The starting design is a nanobody directed at proteasome assembly chaperone 3 from Saccharomycetaceae yeasts, or possibly one domain of that protein.

Target sequence: MFHRESTVELPSQLGGGELSVLAIHFTNQVLLQLRYNGELDTTFEVSRQGLGQLHQMGSNGELRDTMADYKAVSKLGNSDDAKLPVVCTQLAELVFRTVVDGIETFEPRNLLVTMSSKLWYHGSHDFETLMFVLKTIKQMYT

Starting nanobody: QVQLQESGGGLVQPGGSLRLSCAASGTTLRPLLWGWYRQAPGKERELVASISLGGYTHYAESVEGRFTISRDNVKNTLYLQMNSLKPEDTAMYYCRDLLDDSWGQGTQVTVSS

Co-folded model of the target and the binder:
């Protein structure tokens, strides 16, 4: 078990405020918290379905669509928002590939993400918010 | 080892269309944040369009409504459909993993009558 954490301010164009990120790594699960202005209000469990290894890249360069290999399930909070499962799946893809050994084919099978849904409701800047959050998470491991 | 390869550039008349492609290959997994940059002579590189693994997109104001970014996660390929091309779109176009620092060779797009 080990952890990583970071606290940053969102740019004003993304609504401002404080983002605190905590990641706790267990043997086969990662717990991720995205605390926004001190708040957490939503929990999703993201599990990897099917094969736990990288599918071969053939001579034609084709890969499995691993987004279809994830299942995101609401555990707490409002489950009516179609955006949050997609966000959580993308968070899982980053976290699973950034494990300590740095090998793309090695990843945990389970992410429990708790976050503030308000982080994602700052107007129409979904891509910019996602990019900021993903860069913040990635920087915790460098 | 080359992981991103741009193609599809060329010479086209104003009002024309081109489709750029970028193939990702090797051991690198698919980019989470993937985009197209361009650099005109004497200017700095600028982000033109970007797309997340889950399909969120962003466009530079100068190309919105004319350019469409897309990706094929099975083929691990990024596309830029460029319509209604203008002379000011003339530039070297680069695809890039936005979480990575490396650049490819690019593909030239020239719009002239």
């Amino acid at each position: 078990m080990f952890h990583r954490e970071s606290t940053v301010e969102l740019p004003s164009q993304l609504g401002g405020g404080e983002l605190s990120v905590l990641a706790i790594h267990f043997t086969n699960q990662v717990l991720l918290q995205l605390r926004y202005n001190g708040e957490l209000d939503t929990t999703f469990e993201v599990s990897r379905q099917g094969l736990g290894q990288l599918h071969q890249m053939g001579s034609n360069g084709e890969l499995r669509d691993t987004m279809a290999d994830y299942k995101a399930v609401s555990k707490l909070g409002n489950s009516d928002d179609a955006k949050l499962p997609v966000v959580c799946t993308q968070l899982a893809e980053l976290v699973f590939r950034t494990v300590v050994d740095g090998i793309e084919t090695f990843e945990p099978r389970n992410l429990l993400v708790t976050m503030s849904s308000k982080l994602w409701y700052h107007g129409s800047h979904d891509f910019e918010t996602l990019m900021f959050v993903l860069k913040t998470i990635k920087q915790m491991y460098t | 080892q080359v992981q991103l390869q741009e193609s599809g550039g060329g010479l086209v008349q104003p009002g024309g269309s081109l489709r750029l492609s970028c193939a990702a290959s090797g051991t690198t997994l698919r980019p989470l944040l993937w985009g197209w940059y361009r650099q005109a002579p004497g200017k700095e590189r600028e982000l033109v369009a970007s797309i997340s693994l889950g399909g969120y997109t962003h466009y530079a104001e100068s190309v919105e409504g004319r350019f469409t970014i897309s990706r094929d996660n099975v083929k691990n390929t990024l596309y830029l459909q460029m319509n209604s091309l203008k002379p000011e779109d003339t530039a070297m176009y680069y695809c890039r993993d936005l979480l990575d620092d490396s650049w490819g060779q690019g593909t030239q797009v020239t719009v002239s009558s």

Residues are numbered sequentially along each chain, without an antibody numbering scheme. In CDR1, the nanobody's L29, R30 and L32 meet the target around E93, L94 and R97, while L33 rests on F127, M131 and L134. In CDR2, L53 lies against target M67 and E93, S52 and the G54 backbone hydrogen-bond to Q90, and Y56 covers a helical patch formed by V86, V87, D126, F127 and L130. CDR3 reaches target K135 and K138 through L99.

All structures and effects here come from comparing computed models, and none is measured. Each mutant is compared with the parent sequence, the best design up to that point, and substitutions always refer to the nanobody.

The first mutant, Y56D/T57G, ranks worse than the parent sequence. The Y56 ring spans a largely nonpolar target patch, whereas the short, charged aspartate makes no lasting contact, and the neighboring hydrogen bonds to target Q90 disappear. T57 only grazes the target, so losing the ring is the likelier cause.

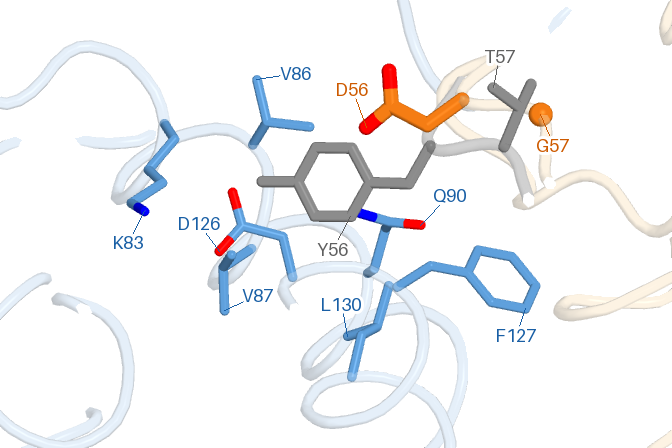
Y56D/T57G near target V86, V87, F127 and L130, with old side chains in gray, new ones in orange and target residues in blue. Dashes in these pictures mark polar contacts in a single prediction; the text goes by what most predictions agree on, which may be fewer bonds.

L33P/Y56I/L99P comes out far behind in the prediction. The model cannot place it reliably, so there are no new contacts to inspect. A residue that packs against the target is replaced in every CDR, and the prolines may also distort their loops.

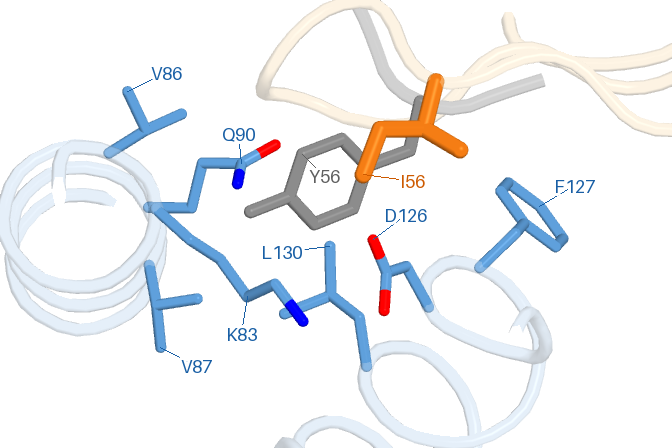
Y56I laid onto the parent's pose, near target V86, V87, F127 and L130.

With L29M/S52M, predicted affinity is essentially unchanged. M29 lies on target R97 as the leucine does. M52 exchanges the serine's hydrogen bond to target Q90 for packing on Q90 and L130, while staying on F127. These changes may cancel, and the parent sequence is retained.

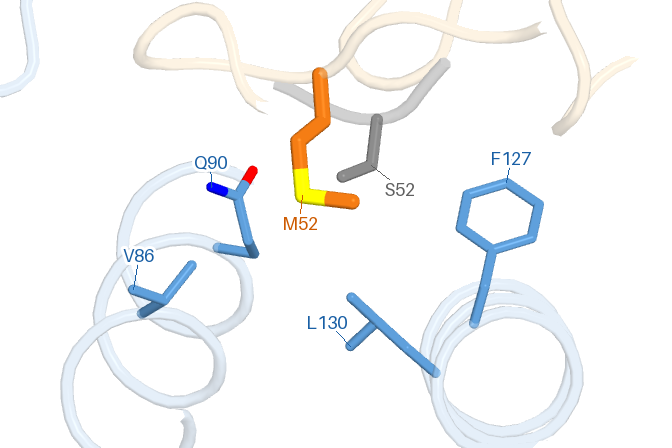
S52M beside target Q90, F127 and L130.

G26N/S50F is predicted to destabilize the complex. Position 26 has no persistent contact in either form. F50 touches target F127, as the serine does, but the nanobody shifts and its L33 loses F127 and L134. The rigid ring may be hard to accommodate here, although the effect of G26N is not separated.

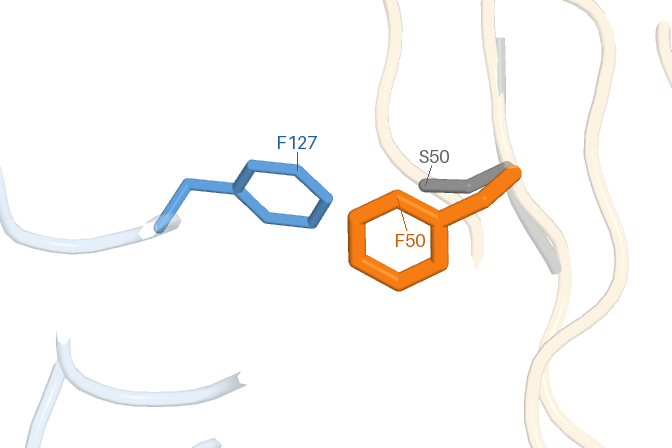
S50F beside target F127, with the old binder laid onto the new pose.

G26M/Y56V/L99D underperforms badly in silico, and no dependable binding mode emerges. Valine probably covers much less of the target's V86–L130 patch than tyrosine, and aspartate puts a charge where L99 packs on target K135. The damage cannot be assigned to any one substitution.

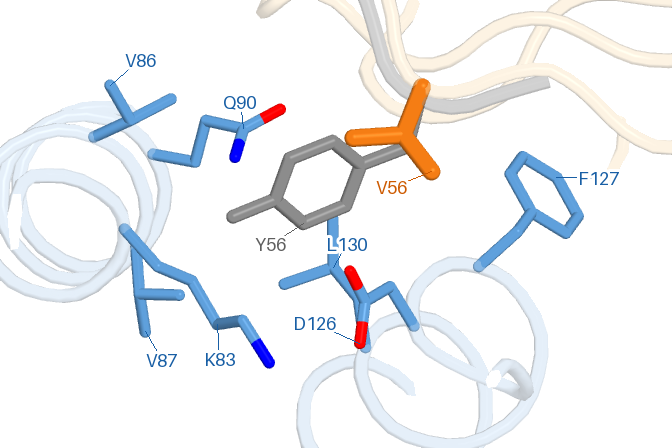
Y56V laid onto the parent's pose, near target V86, V87, F127 and L130.

G26V/L33I/Y56F comes out ahead in the prediction and becomes the parent sequence. I33 keeps the leucine's contacts with target F127, M131 and L134, F56 covers the same patch as the tyrosine, and V26 just brushes target L63. The nanobody's L53 also gains a backbone hydrogen bond to target Q90. Such similar contacts do not reveal the source of the gain, but they suggest that position 56 can do without its hydroxyl.

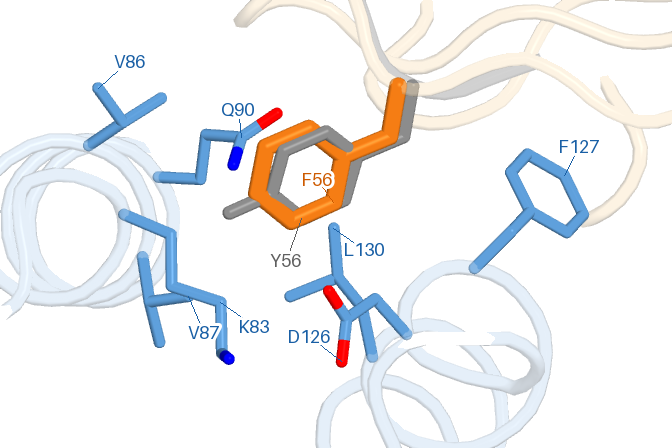
Y56F against target V86, V87, D126, F127 and L130.

D100Y is predicted to stabilize the complex, and it too is carried forward. The aspartate in CDR3 has no stable partner, whereas the tyrosine packs on target K138, whose long aliphatic stem suits an aromatic ring. The nanobody's L99 loses its backbone hydrogen bond to K138, but its R30 recovers a salt bridge with target E93. As the only substitution, D100Y earns the credit, probably by extending the interface.

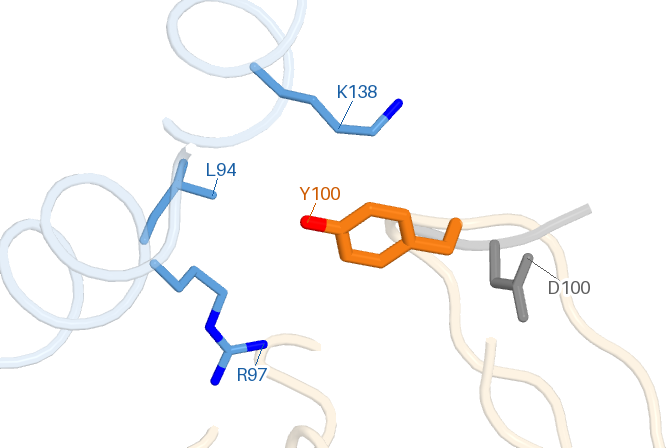
D100Y near target L94, R97 and K138.

S50L ranks level with the parent sequence and is not kept. Leucine sits on target F127 just as serine does. Elsewhere, the nanobody's L29 gains target E104, T105 and F106 while its S52 leaves F127. Extra hydrophobic bulk at position 50 appears to bring no net benefit.

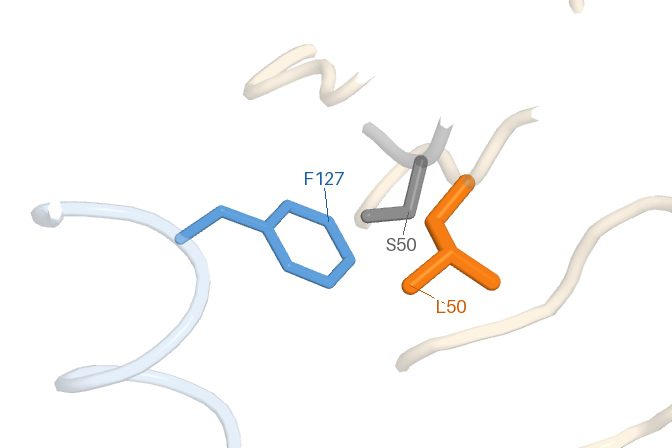
S50L beside target F127.

For L32I/L53F, predicted affinity decreases. I32 retains the leucine's contacts with target E93, L94 and R97, and F53 adds packing on T66 and Q90 to that on M67 and E93. The contacts do not explain the decline, though a poorer fit of either side chain could. Touching more residues need not mean fitting better.

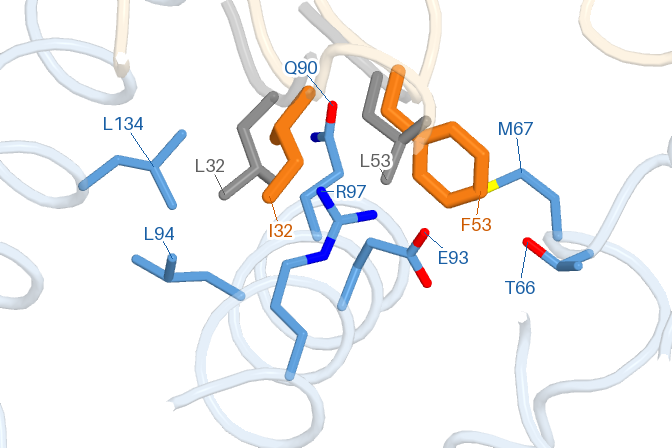
L32I/L53F among target T66, M67, Q90, E93, L94 and R97.

V26G/L53I outperforms the parent sequence in silico and replaces it. Position 26 returns to its original glycine and remains clear of the target. I53 packs on target Q90 as well as M67 and E93, and its backbone hydrogen bond moves from Q90 to T66. The nanobody's L29 also reaches target E104 and F106, although its R30 comes close to the like-charged R48. The β-branched isoleucine may seat CDR2 more snugly, but the restored glycine could contribute too.

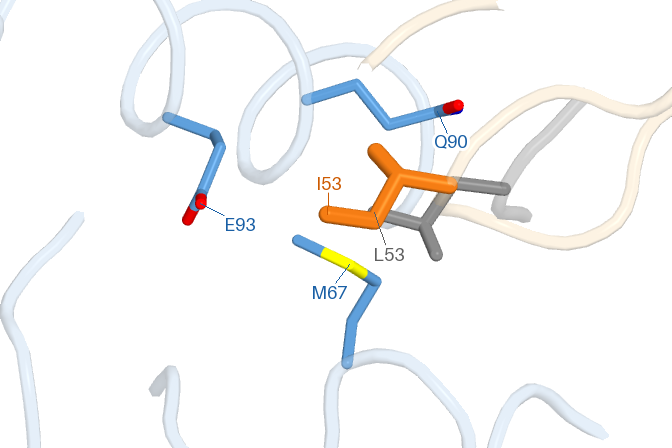
L53I against target M67, Q90 and E93.

R30W/G54L ranks far worse, and the model finds no convincing placement for it. In the parent sequence, R30 forms salt bridges with target D69 and E93, which tryptophan cannot do. G54 hydrogen-bonds to target Q90 through its backbone, a close approach that a leucine may obstruct. Either change could be responsible.

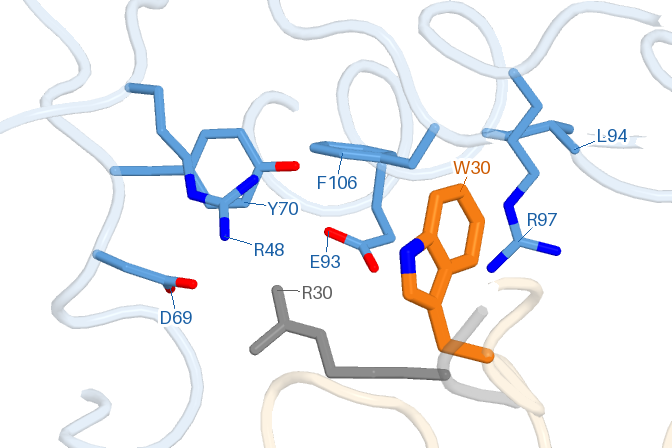
R30W laid onto the parent's pose, near target R48, D69, E93 and R97.

With S50R/S52A, predicted affinity decreases sharply. R50 stays on target F127 and forms a salt bridge with E128, but the nanobody's H58 loses its hydrogen bond to that glutamate. A52 touches F127 and cannot replace the serine's bond to target Q90, and the G54 bond to Q90 goes as well. The new charge pair seems a poor exchange for this network.

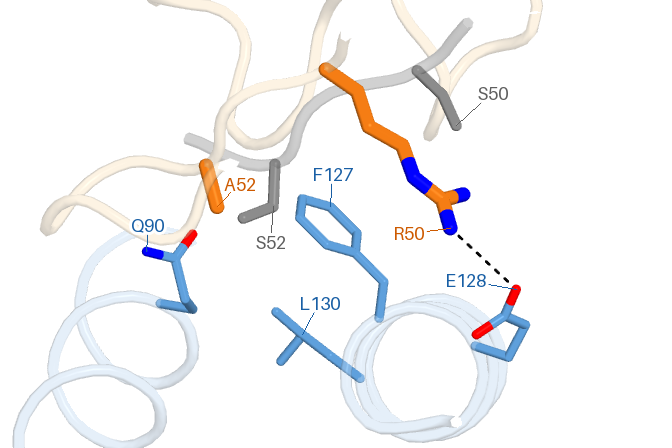
S50R/S52A near target Q90, F127 and E128.

I53K/G54D/G55Q is predicted to destabilize the complex severely. K53 trades the isoleucine's packing for a salt bridge with target E93, which also brings it near the positive R97. D54 hydrogen-bonds to target T89 and Q90, while Q55 finds no regular partner. The nanobody moves, and its L29 loses target E104 and F106. The new polar contacts apparently cannot make up for the lost fit.

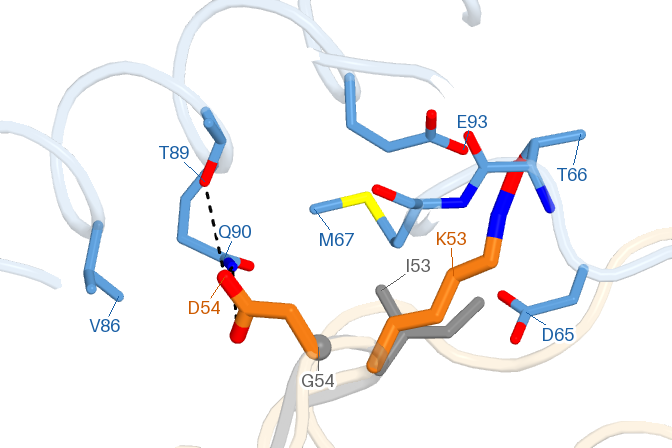
I53K/G54D near target T89, Q90 and E93, with the old binder laid onto the new pose.

I51R leaves the ranking about where it is. The isoleucine scarcely reaches target F127, whereas the arginine forms a salt bridge and a hydrogen bond with target D65, and framework residues D72 and N73 engage target R64. Such peripheral polar contacts may gain little over contact with water. The parent sequence stays.

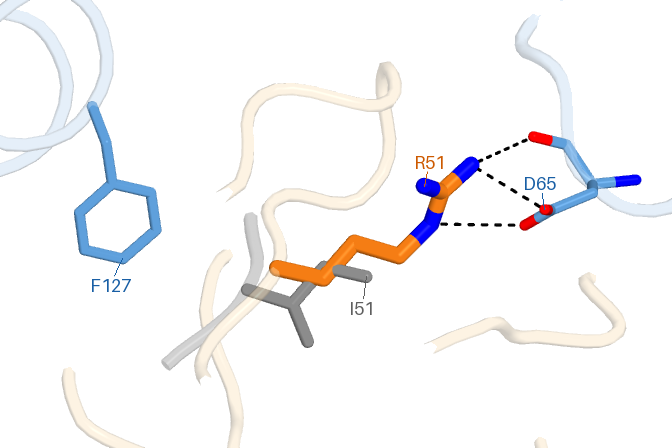
I51R with target D65 and F127.

L29Y/L32I/I53L comes out behind in the prediction. Y29 keeps target R97 but loses E104, T105 and F106, and I32 loses R97. L53 returns its backbone hydrogen bond from target T66 to Q90, and the nanobody's R30 no longer bonds to R97. CDR1 thus seems to loosen. L32I also appears in an earlier mutant that ranks worse, but it is never tested alone.

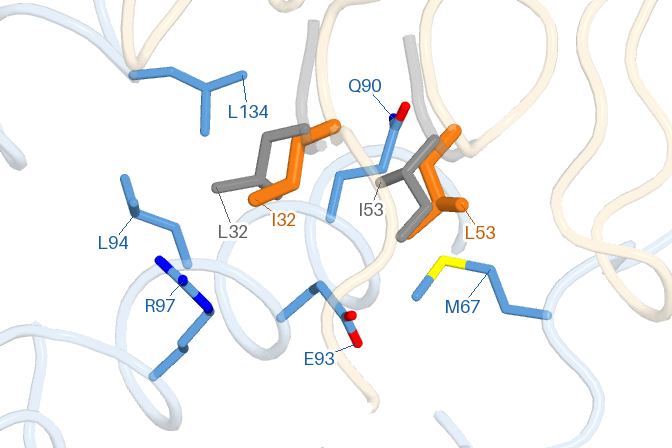
L32I/I53L among target M67, Q90, E93, L94 and R97.

L32K/I51V/Y100R ranks much worse, with no trustworthy model of the complex. In the parent sequence, L32 packs on target E93, L94 and R97, and Y100 by now hydrogen-bonds to R97 and E104 while packing on E104 and K138. Placing positive charges beside target R97 and K138 is a more plausible cause than trimming the marginal I51.

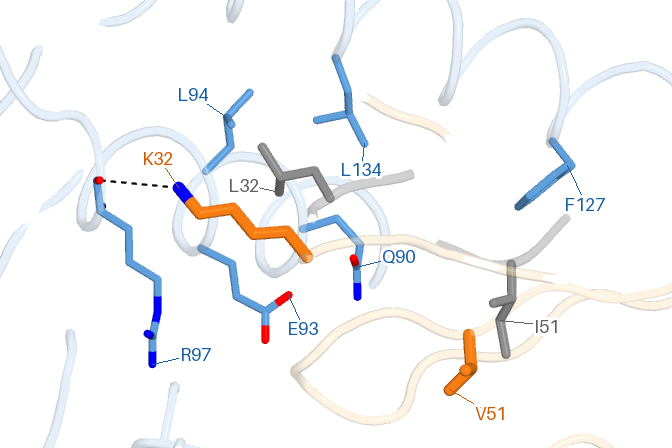
L32K/I51V laid onto the parent's pose, near target E93, L94, R97 and F127.

S52E/G54F underperforms by a wide margin in silico. E52 still hydrogen-bonds to target Q90, and F54 replaces the glycine's backbone bond with broad packing on T66, M67, Y70, T89, Q90 and E93. However, the nanobody is displaced and its R30 loses the salt bridges to target D69 and E93. Every mutant that replaces G54 falls far behind, which suggests little room for a side chain, although each carries other substitutions.

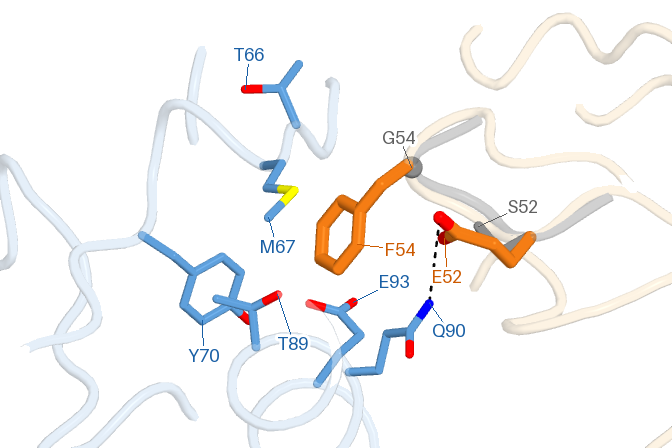
S52E/G54F near target T66, M67, Y70, Q90 and E93, with the old binder laid onto the new pose.

The best design overall carries L33I/L53I/Y56F/D100Y. It ranks far better than the starting nanobody, and its interface is predicted with confidence.

Final nanobody: QVQLQESGGGLVQPGGSLRLSCAASGTTLRPLIWGWYRQAPGKERELVASISIGGFTHYAESVEGRFTISRDNVKNTLYLQMNSLKPEDTAMYYCRDLLYDSWGQGTQVTVSS

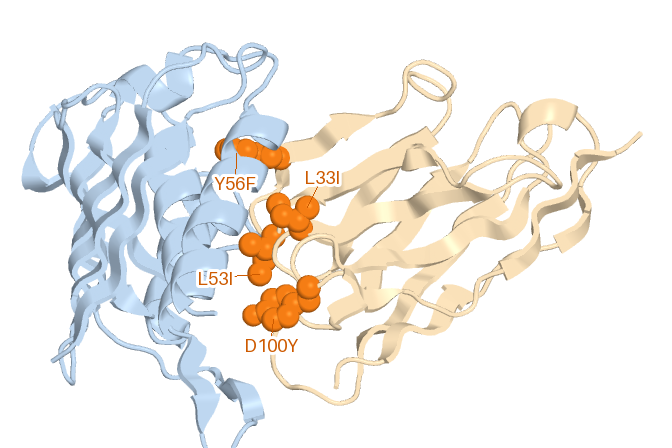
The final complex, with the target in pale blue, the nanobody in pale orange and side chains that differ from the start as orange spheres.

For this target, the predictions favor a hydrophobic center bordered by specific polar contacts. The binder's position 56 is best served by an aromatic ring over target V86, V87, F127 and L130, and position 33 by an aliphatic side chain on F127, M131 and L134. Isoleucine at 53 fits against target M67, Q90 and E93. Leucines at 29, 32 and 99 cover target R97 to F106, L94, and L134 to K138, respectively. Tyrosine at 100, the only substitution shown to help on its own, joins target R97, E104 and K138.

Among the polar contacts, the models favor keeping the binder's R30 paired with target D69 and E93, H58 bonded to E128, and a glycine at 54 close to Q90. Positions 50 to 52 tolerate some changes without gaining from them. The predictions argue against prolines or charges in place of the packing residues, smaller side chains at 56, and added bulk that moves the binder off its existing contacts. Because most substitutions are tested in groups, these preferences are firmer for the interface as a whole than for any single position.